A histidine, the residue on which HPr proteins carry their phosphoryl group, sits at the edge of this binding site, beside a hydrophobic patch on the target's helices. The target is an HPr family phosphocarrier protein from Lachnospiraceae, and the binder is a 93-residue minibinder that meets it mainly with β-strands.

Target sequence: MKKESIEILAPEGLHARPAGVIVKEAAKFASEIKLAKGAKEVNAKKLISVLSLGAKKGEVVVLTVEGADEDAAFDKIKTLILEAE

Starting binder: SSIEIDPDRIRIEVELDGREYEILVTKYDRGRIEAAVSVDDNDFVVDVEDIGDDPEAWRELLRENLDLDEEDEDAIEQIIRMLRAAIEILRAQ

Here is the predicted structure of the unmutated complex.
């Protein structure tokens, strides 16, 4: 299991474009991929779930990845979150 | 069924004809609004300005992206009403 806090840098947060990219890439991995903000934890493979976090610029999300391909999945999804525009 | 209303977003969960729909409408900086809808394993998100106020464009979008057909017409019309209402609420804030 890999778990890390990541600050959102995207000006409009995890809106449609970065959320769509994250969800599409997350679906390629066998690992379970979760994003959390505060008490709310969602499946990163579901579009409305990711959008529903309401993660805004300057807020922190917790990425949790667990599975056979967790190292690759974690690195990819973390990069997508940090590079979101 | 539930409705969550926040200053910059509205989330609606509703069961129509035995299927669970989720609707999320979010207002971003400078008033840009995005609308997302899901049912079963199908979903989409659009910038509301790209679709406008054309009900036929909304119907086609719902049918194509959510794999809905003529048997789902009542559900489609209810979803459009909920989308319109949510957009109007967020524009007024």
């Amino acid at each position: 299991m890999k778990k890390e806090s990541i600050e959102i840098l995207a000006p409009e947060g995890l809106h449609a474009r970065p959320a769509g990219v994250i969800v599409k890439e997350a679906a390629k991995f066998a690992s379970e991929i979760k994003l959390a903000k505060g008490a709310k934890e969602v499946n990163a493979k579901k579009l409305i779930s990711v959008l529903s976090l309401g993660a805004k610029k300057g807020e922190v999300v917790v990425l949790t990845v667990e599975g056979a391909d967790e190292d690759a999945a974690f690195d990819k999804i973390k990069t997508l979150i940090l590079e979101a525009e | 069924s539930s409705i969550e209303i926040d200053p910059d977003r509205i989330r609606i969960e509703v069961e129509l004809d035995g299927r669970e729909y989720e609707i999320l409408v979010t207002k971003y900086d400078r008033g840009r609004i995005e609308a997302a809808v899901s049912v079963d394993d199908n979903d989409f998100v659009v910038d509301v300005e790209d679709i406008g106020d054309d009900p036929e464009a909304w119907r086609e979008l719902l049918r194509e992206n959510l794999d809905l057909d003529e048997e789902d017409e009542d559900a489609i019309e209810q979803i459009i009403r909920m989308l319109r209402a949510a957009i109007e609420i967020l524009r007024a804030q």

All structures and effects on binding here are a prediction model's estimates, and none is measured. Substitutions are always in the binder, and each mutant is compared with the parent, the best design so far.

## Mutant 1

What does E22I+Y28N+R32E do? These strand positions start with E22 against target I48, Y28 against target E12 and H15, and R32 salt-bridged to E12.

Prediction: The mutant underperforms badly in silico, with no reliable docking. Lost aromatic packing and a new negative charge facing target E12 are both plausible causes.

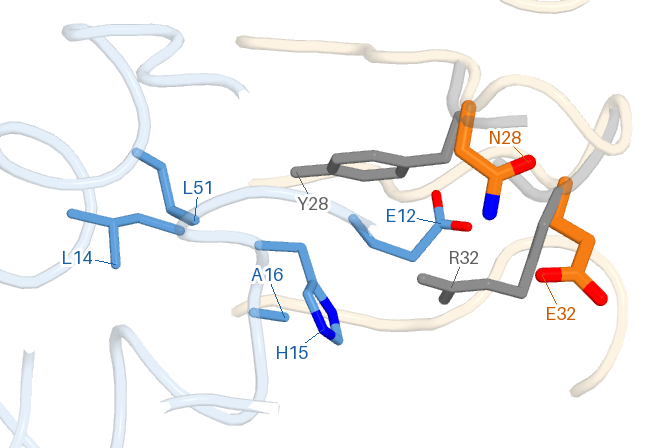
Y28N and R32E near target E12, H15 and A16, with old side chains gray, new ones orange and target residues blue. Only one of the repeated predictions is pictured each time, with dashes for its possible hydrogen bonds; the discussion ignores those that don't recur across predictions.

## Mutant 2

How does E34Q+D41E fare? Strand residue E34 touches target A16 and hydrogen-bonds to its backbone, while loop residue D41 pairs with target K46.

Prediction: Binding is predicted to be weaker, and the pose is uncertain. Neutral glutamine may accept the backbone hydrogen bond less well, or the longer acid may suit the salt bridge poorly.

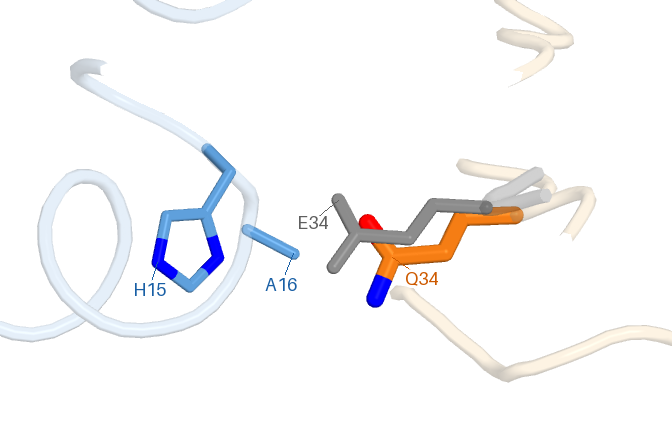
E34Q beside target H15 and A16.

## Mutant 3

What about A36I+V45W, on adjacent strands? A36 touches target I48, and V45 touches target A16, L47 and L51.

Prediction: It outperforms in silico and becomes the parent. I36 reaches target L47, I48 and L51, and W45 lies against target A16 and R17, so added nonpolar contact probably helps. Binder E22 takes over from D41 in pairing with target K46.

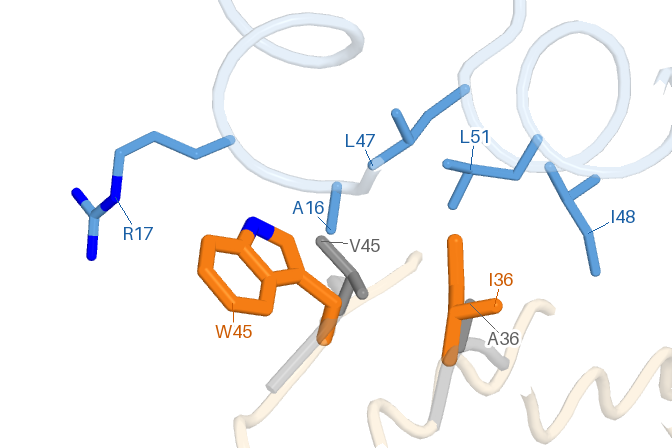
V45W and A36I among target A16, R17, L47, I48 and L51.

## Mutant 4

What follows from P55V+I89Y? Both positions lie in binder helices, without lasting target contact.

Prediction: The mutant is predicted to bind more tightly and is carried forward. Neither new residue engages the target, so contacts do not explain the gain.

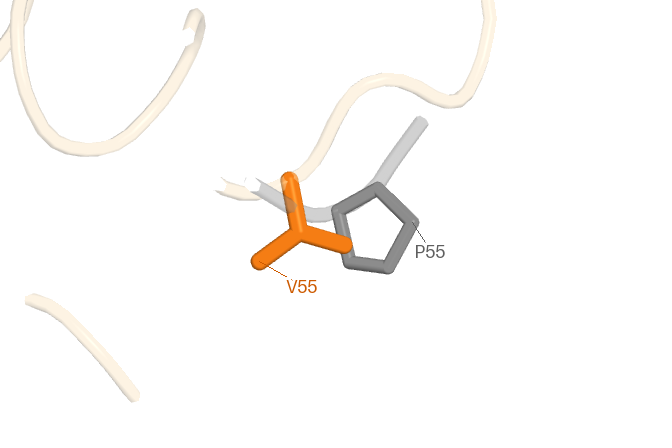
P55V, with no target residue close enough to draw.

## Mutant 5

How does L24F+E34Q compare? Strand residue L24 rests on target I48 and L51, and E34 now hydrogen-bonds to target H15 as well as the A16 backbone.

Prediction: Much weaker binding is predicted, with no dependable pose. The ring may fit the patch poorly, and glutamine may weaken the hydrogen bonds.

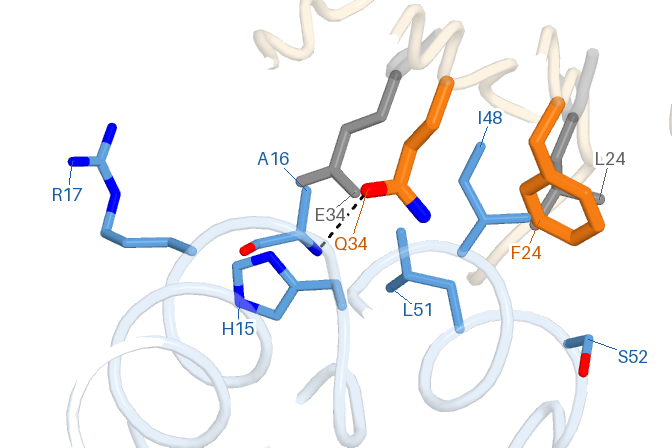
L24F and E34Q near target H15, A16, I48 and L51.

## Mutant 6

What happens with E22D+W45Q? E22 pairs with target K46 and touches I48, while W45 covers target A16, R17 and L47.

Prediction: In silico it falls far below the parent and finds no convincing pose. The shorter acid may not reach its partners, and glutamine lacks tryptophan's broad nonpolar face.

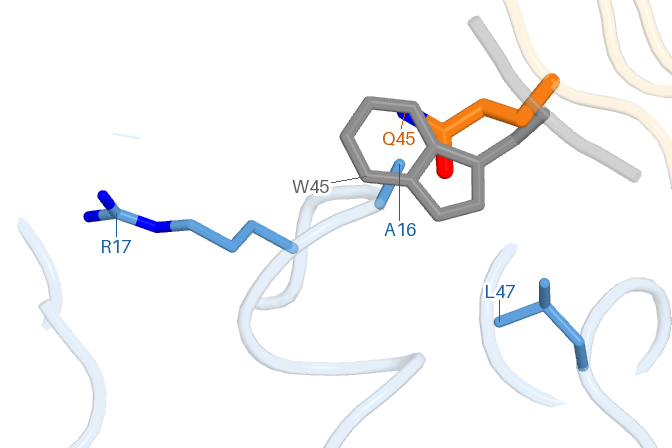
W45Q beside target A16, R17 and L47.

## Mutant 7

And L24Y+W45L? L24 contacts target I48 and L51, and W45 contacts target A16, R17 and L47.

Prediction: This pair also underperforms by a wide margin in silico, leaving the binder's placement unresolved. Tyrosine may be too bulky or polar for the patch, and leucine may cover too little of the target.

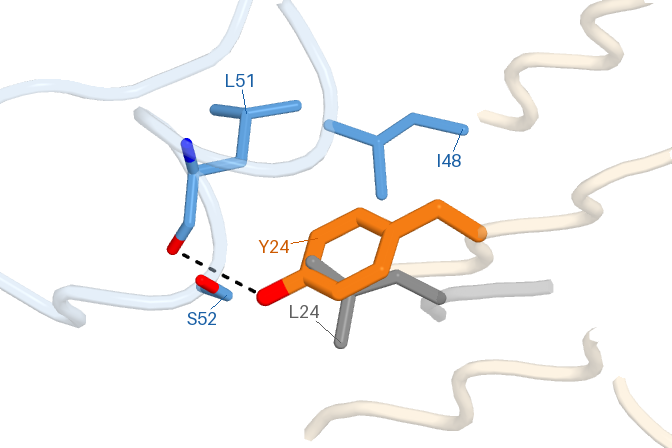
L24Y facing target I48, L51 and S52.

## Mutant 8

What do the loop substitutions R30S+D69S bring? Neither original residue holds a steady target contact.

Prediction: Tighter binding is predicted, making this the new parent. S30 hydrogen-bonds to target E12, a plausible source of the gain, although S69, which stays clear of the target, may contribute indirectly.

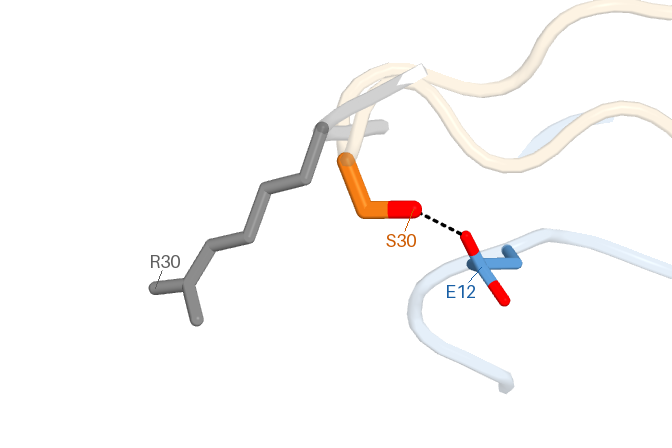
R30S beside target E12.

## Mutant 9

Where does E22A+E34L lead? E22 leans on target I48, and E34 hydrogen-bonds to target H15 and the A16 backbone.

Prediction: The mutant is predicted to bind far more weakly, without a trustworthy pose. Leucine cannot make those hydrogen bonds, and alanine offers little packing surface, so either could be responsible.

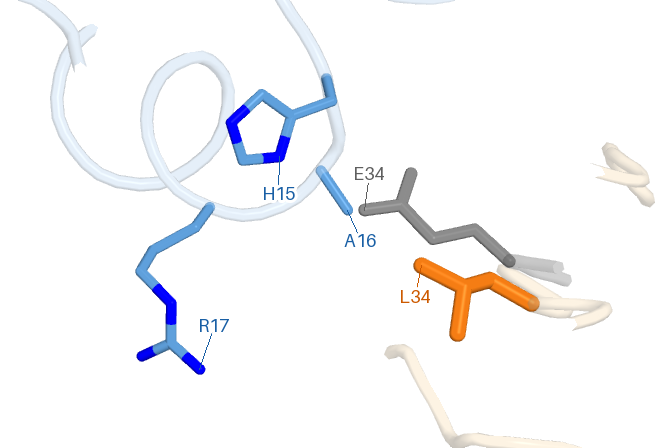
E34L near target H15, A16 and R17.

## Mutant 10

What is the effect of the strand substitutions I23V+R32H+E34I? I23 grazes target I48, R32 bonds to target E12 and H15, and E34 bonds to target H15 and A16.

Prediction: It underperforms heavily in silico, and no clear pose emerges. Shortening the basic side chain while removing the acid probably dismantles the polar network around target H15.

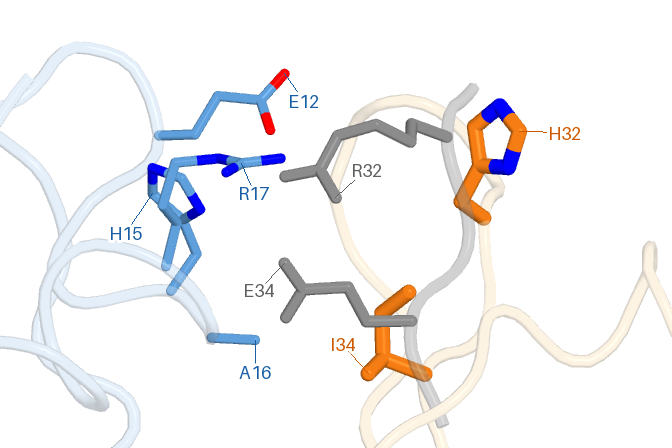
E34I and R32H near target E12, H15, A16 and R17.

## Mutant 11

How does the binder respond to E22K+L24Q? Both original residues touch target I48, and L24 also meets target L51.

Prediction: Modelled binding is much weaker, and the docking is uncertain. Lysine may be repelled by nearby target K46, while glutamine puts a polar group on a hydrophobic surface.

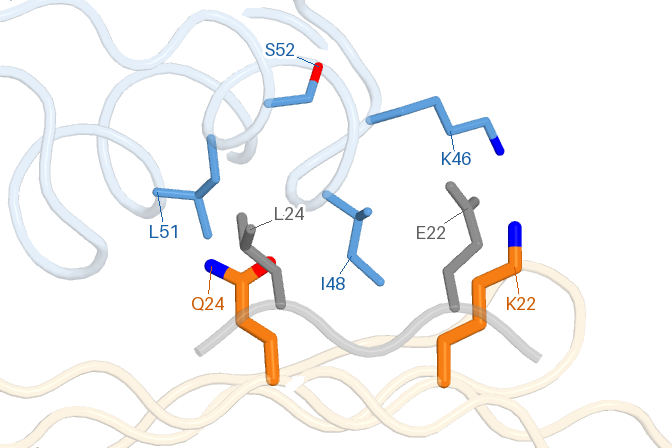
L24Q and E22K near target K46, I48, L51 and S52.

## Mutant 12

What comes of D8S+L24F? Loop residue D8 forms a salt bridge with target K56, and L24 sits on target I48 and L51.

Prediction: The mutant greatly underperforms in silico. S8 loses the salt bridge, while F24 keeps leucine's partners. Binder R9 loses its hydrogen bond to the target L51 backbone and binder S38 leaves target I48, suggesting a shifted fit.

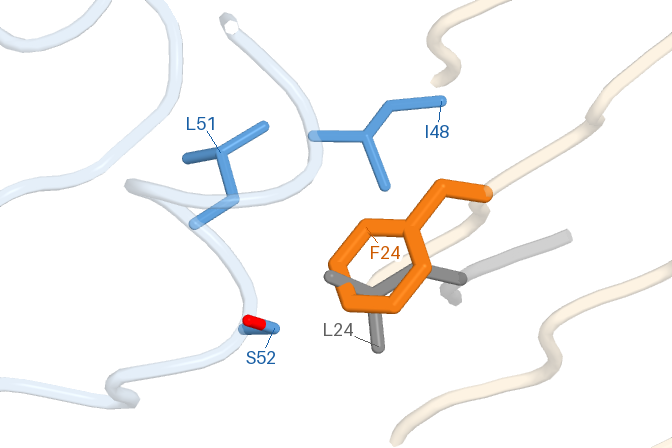
L24F against target I48, L51 and S52.

## Mutant 13

What about R9S+L24F? Strand residue R9 hydrogen-bonds to the backbone of target L51, which L24 touches along with target I48.

Prediction: It is predicted to bind more weakly. S9 leaves the target, and although F24 adds target S52, binder E34 loses its bond to target H15. The larger ring may gain local contact at a cost elsewhere.

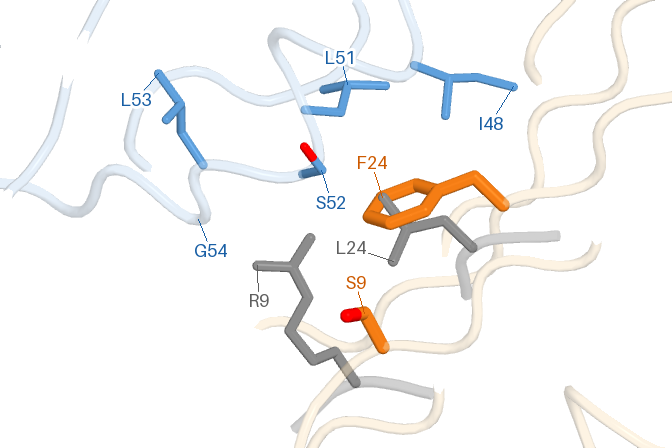
L24F and R9S near target I48, L51, S52 and G54.

## Mutant 14

How does E22I+L24F do? Both original side chains lie against target I48, with L24 extending to target L51.

Prediction: The computed loss of binding is large. I22 still touches target I48, but F24 retains only L51. Every mutant carrying F24 has underperformed, which suggests a poor fit, though it never appears alone.

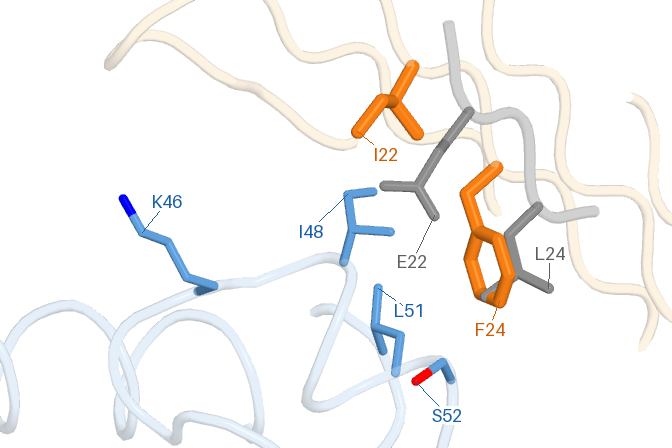
L24F and E22I near target K46, I48, L51 and S52.

## Mutant 15

What does I10V+D29P+I36A change? I10, in a strand, and D29, in a loop, make no steady target contact, whereas I36 touches target L47, I48 and L51.

Prediction: The mutant outperforms in silico and becomes the parent. V10 stays off the target, P29 brushes target E12, and the restored A36 touches only I48. Binder D41 regains target K46. Proline may steady the loop, and bulk at position 36 appears dispensable.

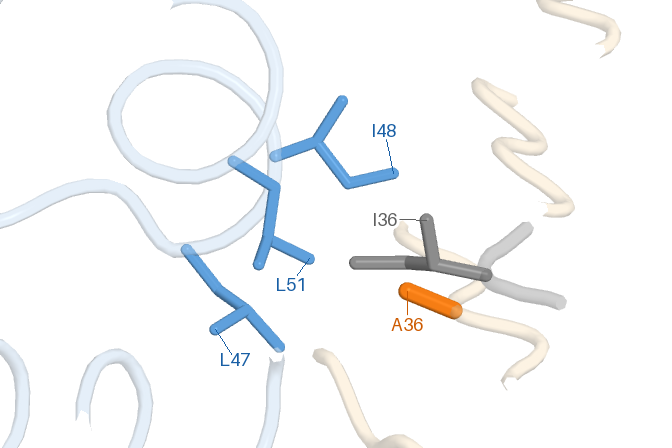
I36A near target L47, I48 and L51.

## Mutant 16

What results from Y28R+L83T? Y28 lies against target E12 and H15, while helix residue L83 is off the interface.

Prediction: Predicted binding is about unchanged, so the parent stays. R28 keeps the packing and forms a salt bridge with target E12, but binder R32 loses its bonds to E12 and H15. One arginine seems to stand in for the other.

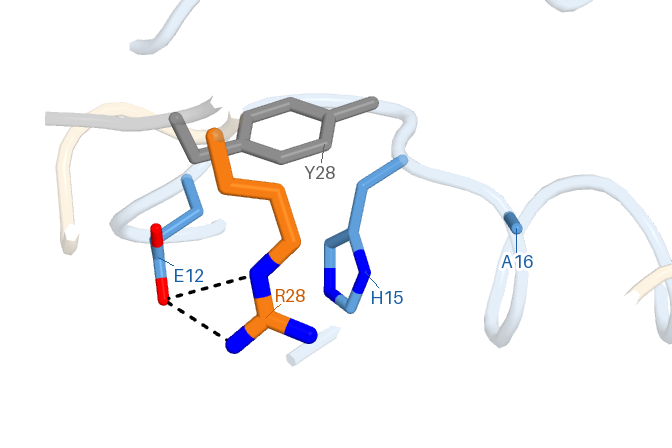
Y28R beside target E12, H15 and A16.

## Mutant 17

How does R11K+Y28W turn out? Strand residue R11 sits near the like-charged target K40, and Y28 touches target E12 and H15.

Prediction: It underperforms in silico. K11 only skims target I48 and S52, and W28 keeps target H15 but loses E12, a possible reason for the decline.

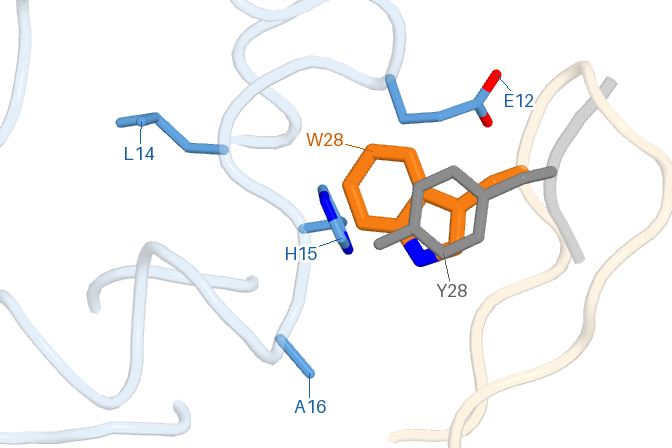
Y28W near target E12, H15 and A16.

## Mutant 18

What happens with E15V+Y28R? Binder E15, in a strand, has no lasting target contact, while Y28 meets target E12 and H15.

Prediction: The mutant roughly matches the parent in silico and is not kept. R28 again displaces binder R32 as the partner of target E12, apparently an even trade, and V15 stays off the interface.

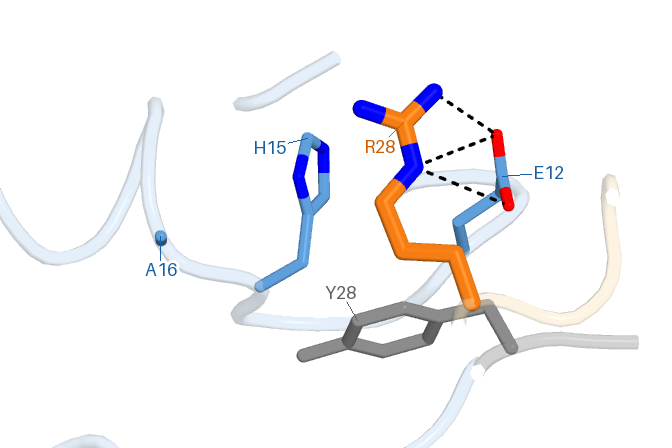
Y28R near target E12, H15 and A16.

## Mutant 19

What does R11K+D43W do? R11 lies near target K40, and strand residue D43 touches target L47.

Prediction: It is predicted to bind more tightly and is kept. K11 hydrogen-bonds to target S52, and W43 spreads across target G20, V23, K24 and L47, while binder S30 loses target E12 and W45 loses L47. Replacing an acid with a broad ring on this largely nonpolar surface probably helps, though the two substitutions are not separated.

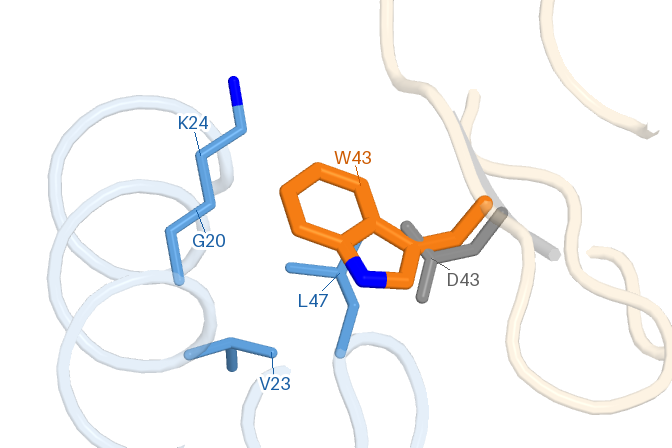
D43W against target G20, V23, K24 and L47.

## What this target wants

Mutant 19 is the best design overall, with a confidently modelled interface and much tighter predicted binding than the start. It carries I10V+R11K+D29P+R30S+D43W+V45W+P55V+D69S+I89Y.

Final binder: SSIEIDPDRVKIEVELDGREYEILVTKYPSGRIEAAVSVDDNWFWVDVEDIGDDVEAWRELLRENLDLSEEDEDAIEQIIRMLRAAIEYLRAQ

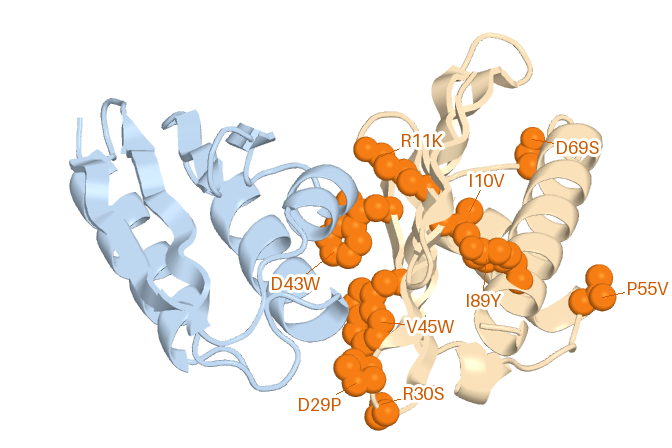
The final complex, with the target pale blue, the binder pale orange and side chains that differ from the start as orange spheres.

The predictions favor broad aromatic side chains on the target's helical face: W43 over target G20, V23, K24 and L47, and W45 over target A16 and R17. Around target I48 and L51 they favor modest size, with leucine at binder position 24, alanine sufficient at 36, and E22 alongside.

The favored polar contacts are binder E34 with target H15 and the A16 backbone, R32 with target E12, D41 with target K46, and R9 and K11 with target S52. At position 28, tyrosine and arginine serve about equally against target E12 and H15.

The predictions disfavor aromatic or polar residues at 24, replacing E22, R32 or E34, and shrinking W45. Because substitutions always come in combination, these cautions rest on recurring patterns rather than isolated effects.